Scientist: A tryptophan on one of the target's helices stands out at this site, with a methionine right beside it. The target is large ribosomal subunit protein mL53 from Phlebobranchia, possibly just one domain of it.

Target sequence: MAGPPRFVPTVIGKLVKIARKRPDLTNVSSIQIHMCPWEKNSTSTKSFWMTVSGEKSRKTNRLCPINTNVAHDGSEPTITVQFYDEEKLCIHGQYLTAEEIMYHFNSFCINKGLVKKDTNTTLF

The starting design is a 73-residue minibinder: GNARLRRLRAILAHLEEYQDDLQYIIRIVQKLMEKAKDDDDEREILEDVIDFLRAQLRMVNKEIKQVKKAIRS

Here is the predicted structure of the unmutated complex.
């Protein structure tokens, strides 16, 4: 097969796996993404951006802005997630796969949904 | 100088290759969606894949325009 990329079936399989991950943005107040899209170290960060920008993800919280800062200076890719409880998650995507990024992101999102207001913690 | 133009041309070449790859993959996924056997769940997944690819293609198209302008200046 002398078509364009020889890895097309593998790429489609990965995209299907990403599309099956429909992250829930309910507890996310904003997402900021910085990357140099042509640099190879940004591949996983681009995948995260595409995943959270999909319609099925965005409809879980349409008030969550997803802002992308595109640079050409070779700087490392970063993802900054803010939650409604004012905590932040900063992911440095240079050394992480798309799967690792999504796993950590989803884990934090789920934990925010499980953590109730701490009305019983009183220090003496 | 000349180093700046070489970097910009290298970026443009990578962007155009990526654009071609995205367009080709979109065509393949469209064919897969048309061949799906009454599997609405699979079609929905493939449609999400196409939406992801089109969003990436829009970003690449904008970057290509910006790089071409930078080369002209």

Colleague: Every structure, gain, loss and tie here is computed, not measured. At the outset, the predictions cannot place the binder on the target with confidence.

Scientist: What happens with I25H and Q30K in the binder's first helix, plus F52M and E63Q in its second?

Colleague: The predicted effect is positive, and all four carry forward. A defined pose emerges, with binder His25 against target Val11 and Ile12, Gln63 against target Val70, and Met52 among target Leu15, Ala19 and Met50. Lys30 finds no lasting partner. Flexible methionine may fit that hydrophobic patch better than a rigid ring, but no single edit can take the credit.

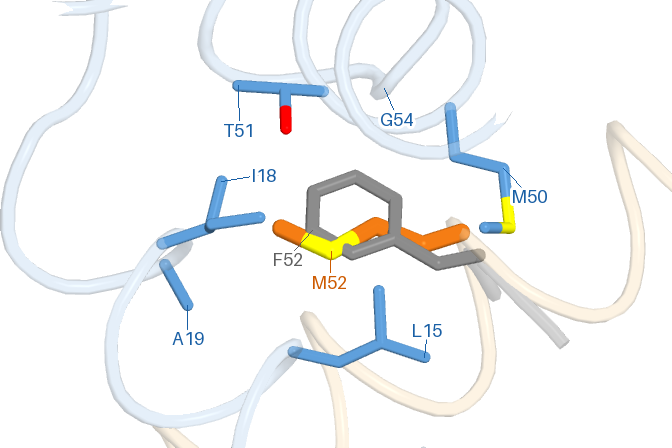
F52M near target Leu15, Ala19 and Met50, with the old side chain gray, the new one orange and target residues blue. Here and below, any dashes link polar atoms that lie close in one sampled model; only those that persist from model to model count as bonds in the text.

Scientist: Building on that, what about I11N and D48Q?

Colleague: Strongly negative, as predicted, so both are dropped. Binder Ile11 lies against target His72, while Asp48 forms salt bridges with target Arg22 and Lys56. The variant has no reliable pose, perhaps because the amides give up both a hydrophobic contact and a complementary charge.

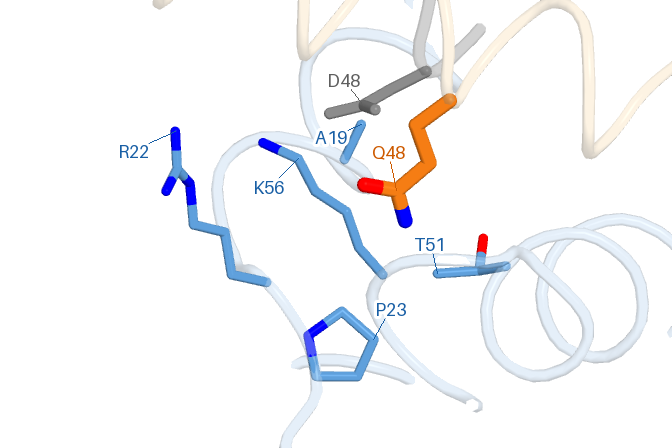
D48Q with target Arg22 and Lys56.

Scientist: And I45A alone, in the second helix?

Colleague: It has a large negative predicted effect. Binder Ile45 rests on target Val16, and with alanine the placement becomes uncertain. A methyl group is probably too short to maintain that packing.

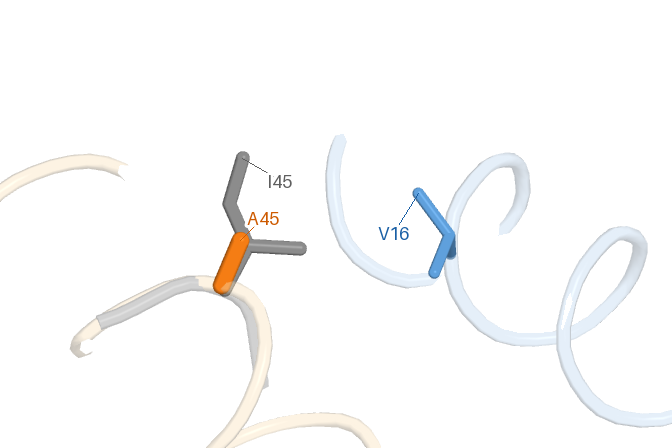
I45A beside target Val16, with the variant laid onto the earlier design's pose.

Scientist: How do Y24I and M59F fare?

Colleague: The prediction is negative. Binder Tyr24 has no consistent target contact, whereas Met59 lies against target Trp49 and Val70. The variant loses its defined pose. A stiff ring may fit poorly where methionine can bend, though either edit could be responsible.

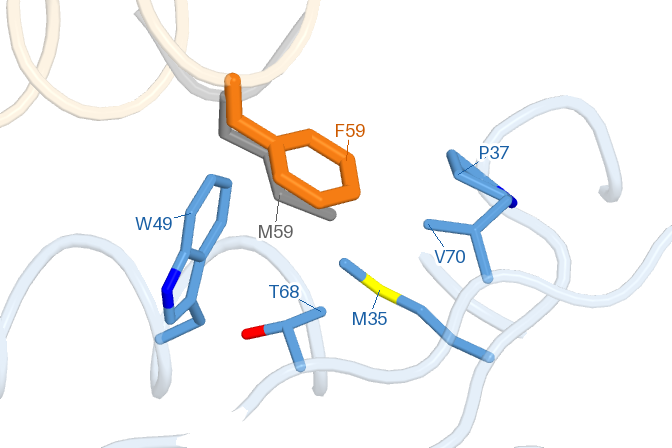
M59F with target Pro37, Trp49 and Val70.

Scientist: What about L15M and Y18L in the first helix?

Colleague: Their predicted effect is sharply negative, with no trustworthy pose. Beforehand, binder Leu15 has no stable partner and Tyr18 only grazes target Lys46. Such sparse contacts don't explain so large a loss.

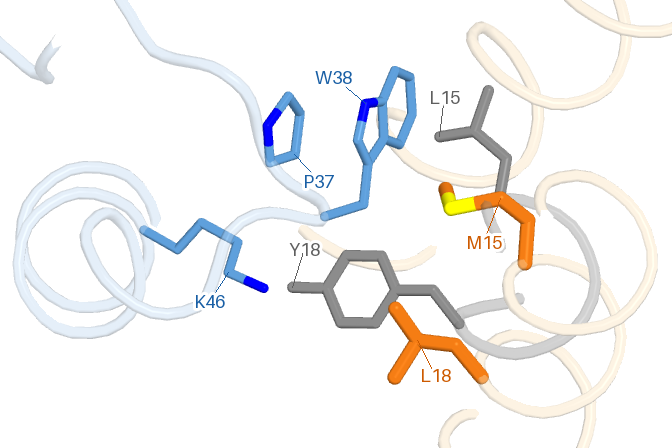
L15M and Y18L near target Pro37, Trp38 and Lys46.

Scientist: Suppose we combine Y24S, I28W, M59Y and V67Q.

Colleague: That comes out negative in the predictions, and the pose is unresolved. In the best design so far, binder Ile28 meets target Pro9 and Ile12, Met59 meets Trp49 and Val70, Val67 brushes His72, and Tyr24 has no regular partner. Bulky rings at 28 and 59 might crowd existing contacts.

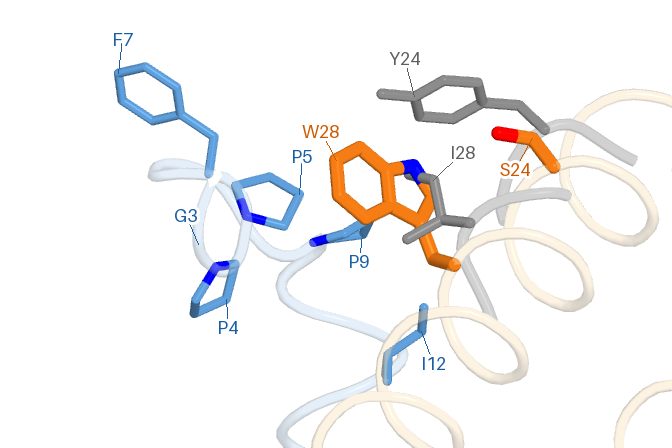
I28W and Y24S near target Phe7, Pro9 and Ile12.

Scientist: And A10R with A55I, one in each helix?

Colleague: Here the predicted effect is positive, and both are kept. Binder position 10 stays without a persistent target contact. At 55, alanine hardly reaches target Trp49, but isoleucine settles against it. More hydrocarbon against the indole ring is a plausible reason, although that edit is not tested alone.

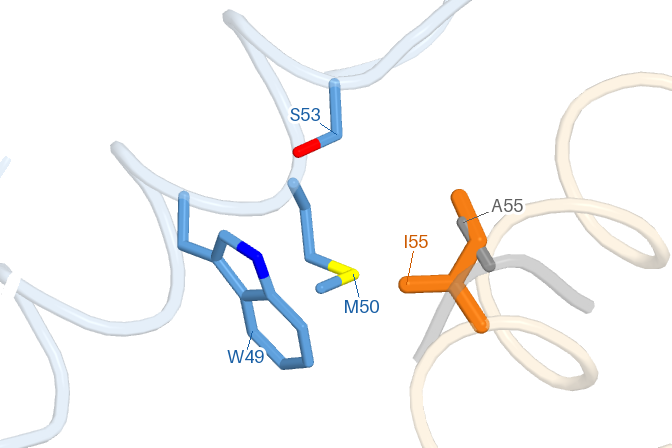
A55I with target Trp49, Met50 and Ser53.

Scientist: What do L15Y and D51E do?

Colleague: They give a positive predicted effect and join the best design so far. Binder Leu15 by now contacts target Trp38 and His72; tyrosine keeps both and adds a hydrogen bond to His72, while binder Gln63 loses its own bond to that histidine. Binder Asp51 has no steady partner, but the longer glutamate reaches target Gly54 and Glu55, hydrogen-bonds to the Glu55 backbone and forms a salt bridge with Arg58. Either new polar anchor could help.

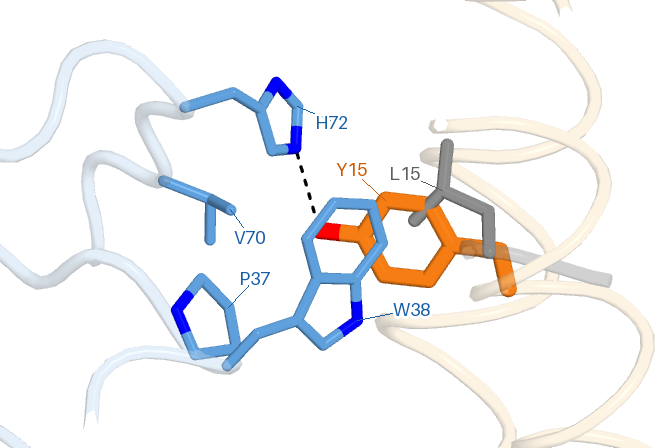
L15Y with target Trp38 and His72.

Scientist: How about I11P, H14E, I28V and E44S?

Colleague: The predicted effect is heavily negative. Binder position 11 lets go of target Trp38 and His72, and position 14 also leaves Trp38. Val28 retains target Pro9 and Ile12, while Ser44 trades a salt bridge with target Lys56 for a hydrogen bond. Elsewhere, binder Glu51 loses Gly54 and its backbone bond, though Ile45 gains target Arg20 and Gln63 regains its His72 bond. Proline may distort the first helix, and uncovering Trp38 probably costs too.

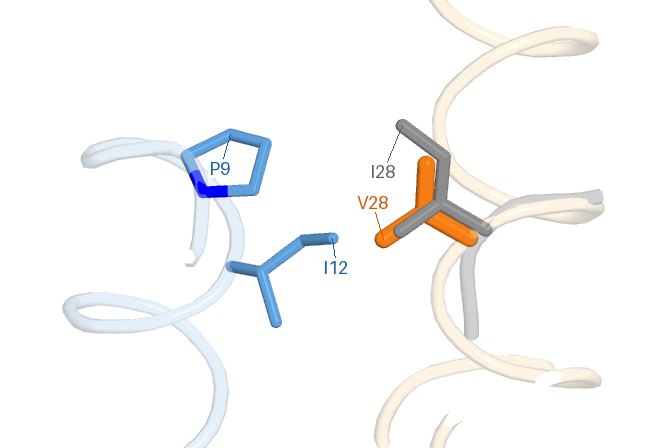
I28V with target Pro9 and Ile12.

Scientist: What comes of H14F and L32M in the first helix?

Colleague: A positive predicted effect, so both carry forward. Binder His14 contacts target Trp38, and phenylalanine extends that to Pro37, although binder Tyr15 loses its Trp38 contact. Met32 touches target Ile12 just as leucine does. A nonpolar ring should suit a proline and tryptophan surface, but the pair shares the credit.

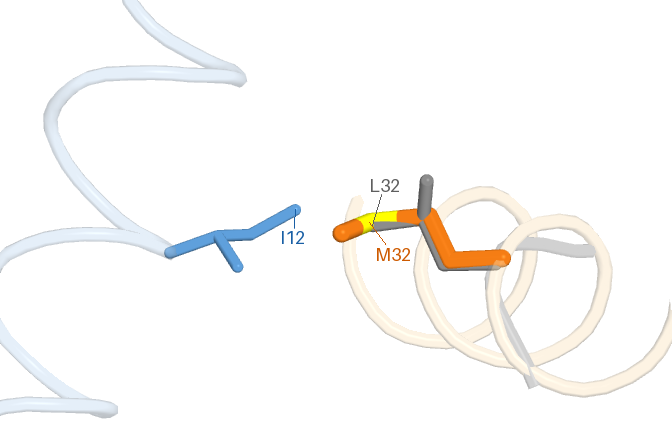
L32M beside target Ile12.

Scientist: And Y24I with I28T?

Colleague: The predicted effect is about neutral, and neither is adopted. Binder position 24 loses a glancing contact with target Phe7, while Thr28 holds target Ile12 as isoleucine does. This edge seems tolerant, which hints that M59F is the costlier half of the earlier pair with Y24I.

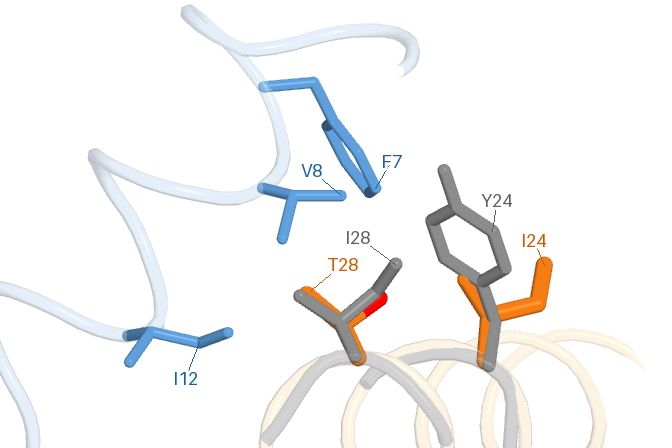
I28T and Y24I near target Phe7, Val8 and Ile12.

Scientist: What about E44K and M52E in the second helix?

Colleague: The predictions turn strongly negative, leaving no dependable pose. Binder Glu44 pairs with target Lys56, so lysine would bring like charges together. Binder Met52 nestles among target Leu15, Ile18, Ala19 and Met50, where burying a carboxylate is likely to be costly.

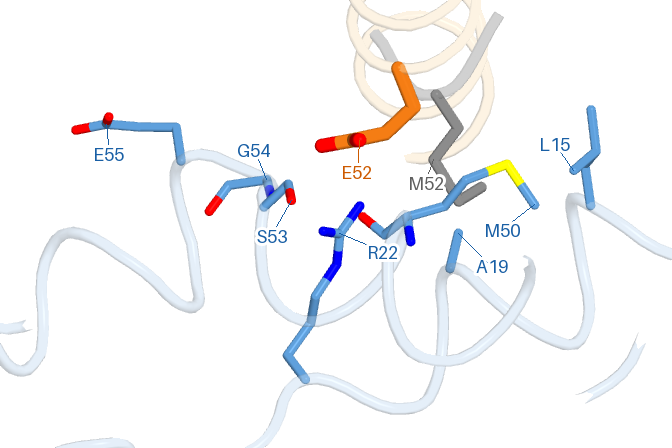
M52E near target Leu15, Ala19 and Met50, with the variant laid onto the earlier design's pose.

Scientist: Take Y15F, I45T, M59F and Q63M together.

Colleague: The predicted effect is large and negative, and the binder has no settled position. Its Tyr15 gives up the hydroxyl that can bond to target His72, and Ile45 becomes smaller and more polar beside target Val16. Met59, against target Pro37, Trp49 and Val70, becomes rigid, and Gln63, also on Val70, loses its amide. Any of these could contribute.

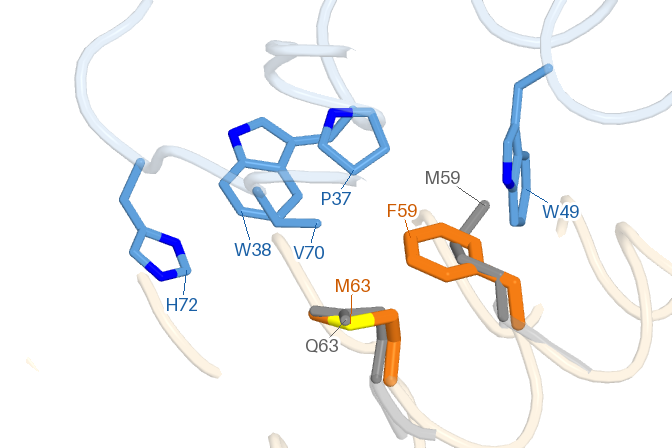
M59F and Q63M near target Trp49, Val70 and His72.

Scientist: What happens with I11V, F14V, I45Y and E51Y?

Colleague: Strongly negative is the prediction, with no convincing pose. The valines shrink binder side chains that cover target Pro37, Trp38 and His72. Tyrosine may be too large against target Val16, and at 51 it replaces the glutamate bonded to the target Glu55 backbone. The causes can't be separated.

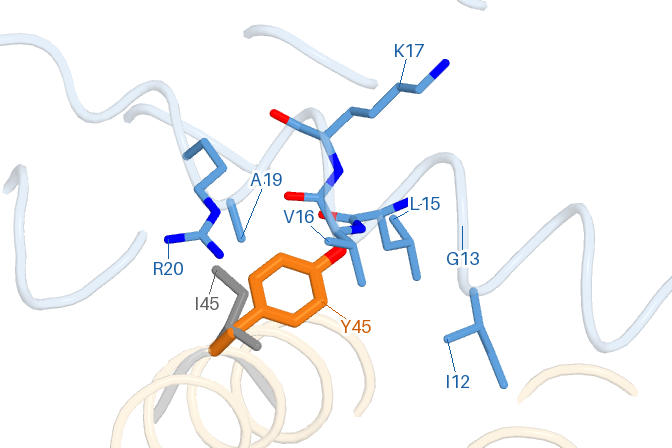
I45Y near target Val16 and Arg20, with the variant laid onto the earlier design's pose.

Scientist: And I11V, Y18F, M52S and I55E?

Colleague: That set has a steeply negative predicted effect, and the placement is uncertain. Binder Ile11 is shortened beside target Trp38 and His72, and Tyr18 loses the hydroxyl bonded to target Lys46. Serine replaces Met52 in the hydrophobic patch, and glutamate puts a charge where Ile55 meets target Trp49 and Ser53. Lost nonpolar packing probably accounts for part of it.

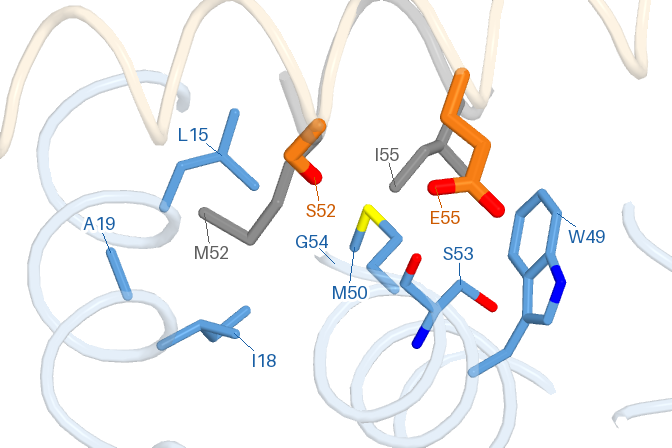
M52S and I55E near target Leu15, Trp49 and Met50, with the variant laid onto the earlier design's pose.

Scientist: What does V49G do, in the second helix?

Colleague: Its predicted effect is positive, and it stays. Binder Val49 presses on target Leu15 and Val16, which glycine only skims. Binder Asp48 gains a salt bridge with target Arg20, while Ile28 and Met32 leave target Ile12 and Glu44 stops packing against Lys56. Glycine usually weakens a helix, but removing the side chain may let this one seat more comfortably.

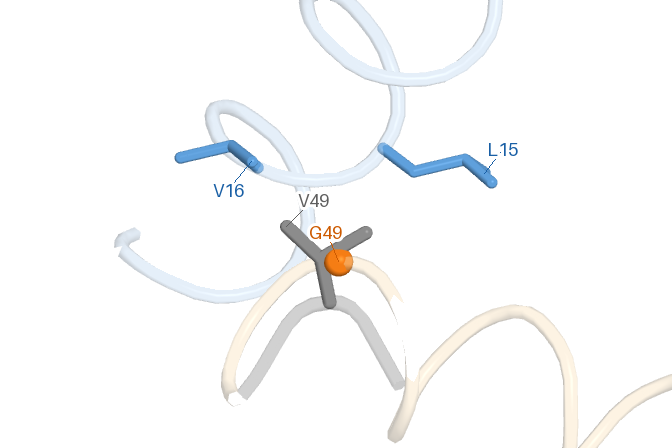
V49G with target Leu15 and Val16.

Scientist: Which design is best overall?

Colleague: That one, with a confidently predicted interface and a computed standing far above the start: GNARLRRLRRILAFYEEYQDDLQYHIRIVKKMMEKAKDDDDEREILEDGIEMLRIQLRMVNKQIKQVKKAIRS

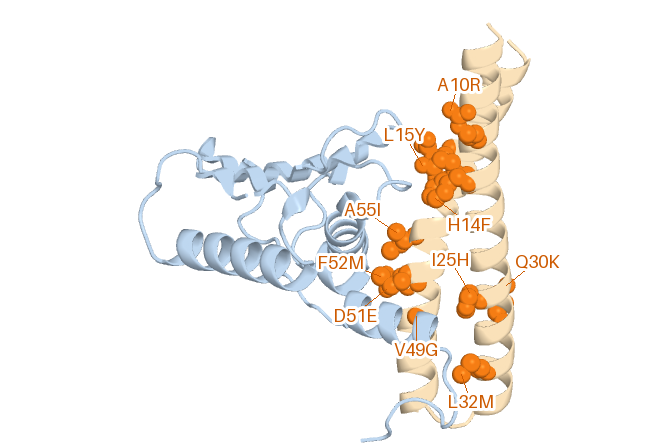
The whole final complex, with the target pale blue, the binder pale orange and side chains that differ from the start as orange spheres.

Scientist: So what does this target want from a binder?

Colleague: The predictions favor a hydrophobic center on the binder's second helix: Ile45 on target Val16, Met52 among Leu15, Ala19 and Met50, Ile55 on Trp49, and flexible Met59 across Trp49 and Val70. Binder Leu53, Gln56 and Gln63 extend that surface, and glycine at 49 is preferred to valine. On the first helix, they favor Ile11 and aromatic Phe14 covering target Trp38, with His25, Val29 and Met32 along the target's Val8 to Ile12 stretch.

Around this, the favored polar partners are binder Asp48 for target Arg20 and Lys56, Glu51 for the Glu55 backbone, Tyr18 for Lys46, and Tyr15 and Arg7 for His72. The clearest thing to avoid is cutting Ile45 back to alanine. Less certainly, since these come from combined edits, the predictions disfavor rings at 59, polar or charged residues at 52 and 55, smaller or helix-breaking residues at 11, and removing the acids that face target Lys56.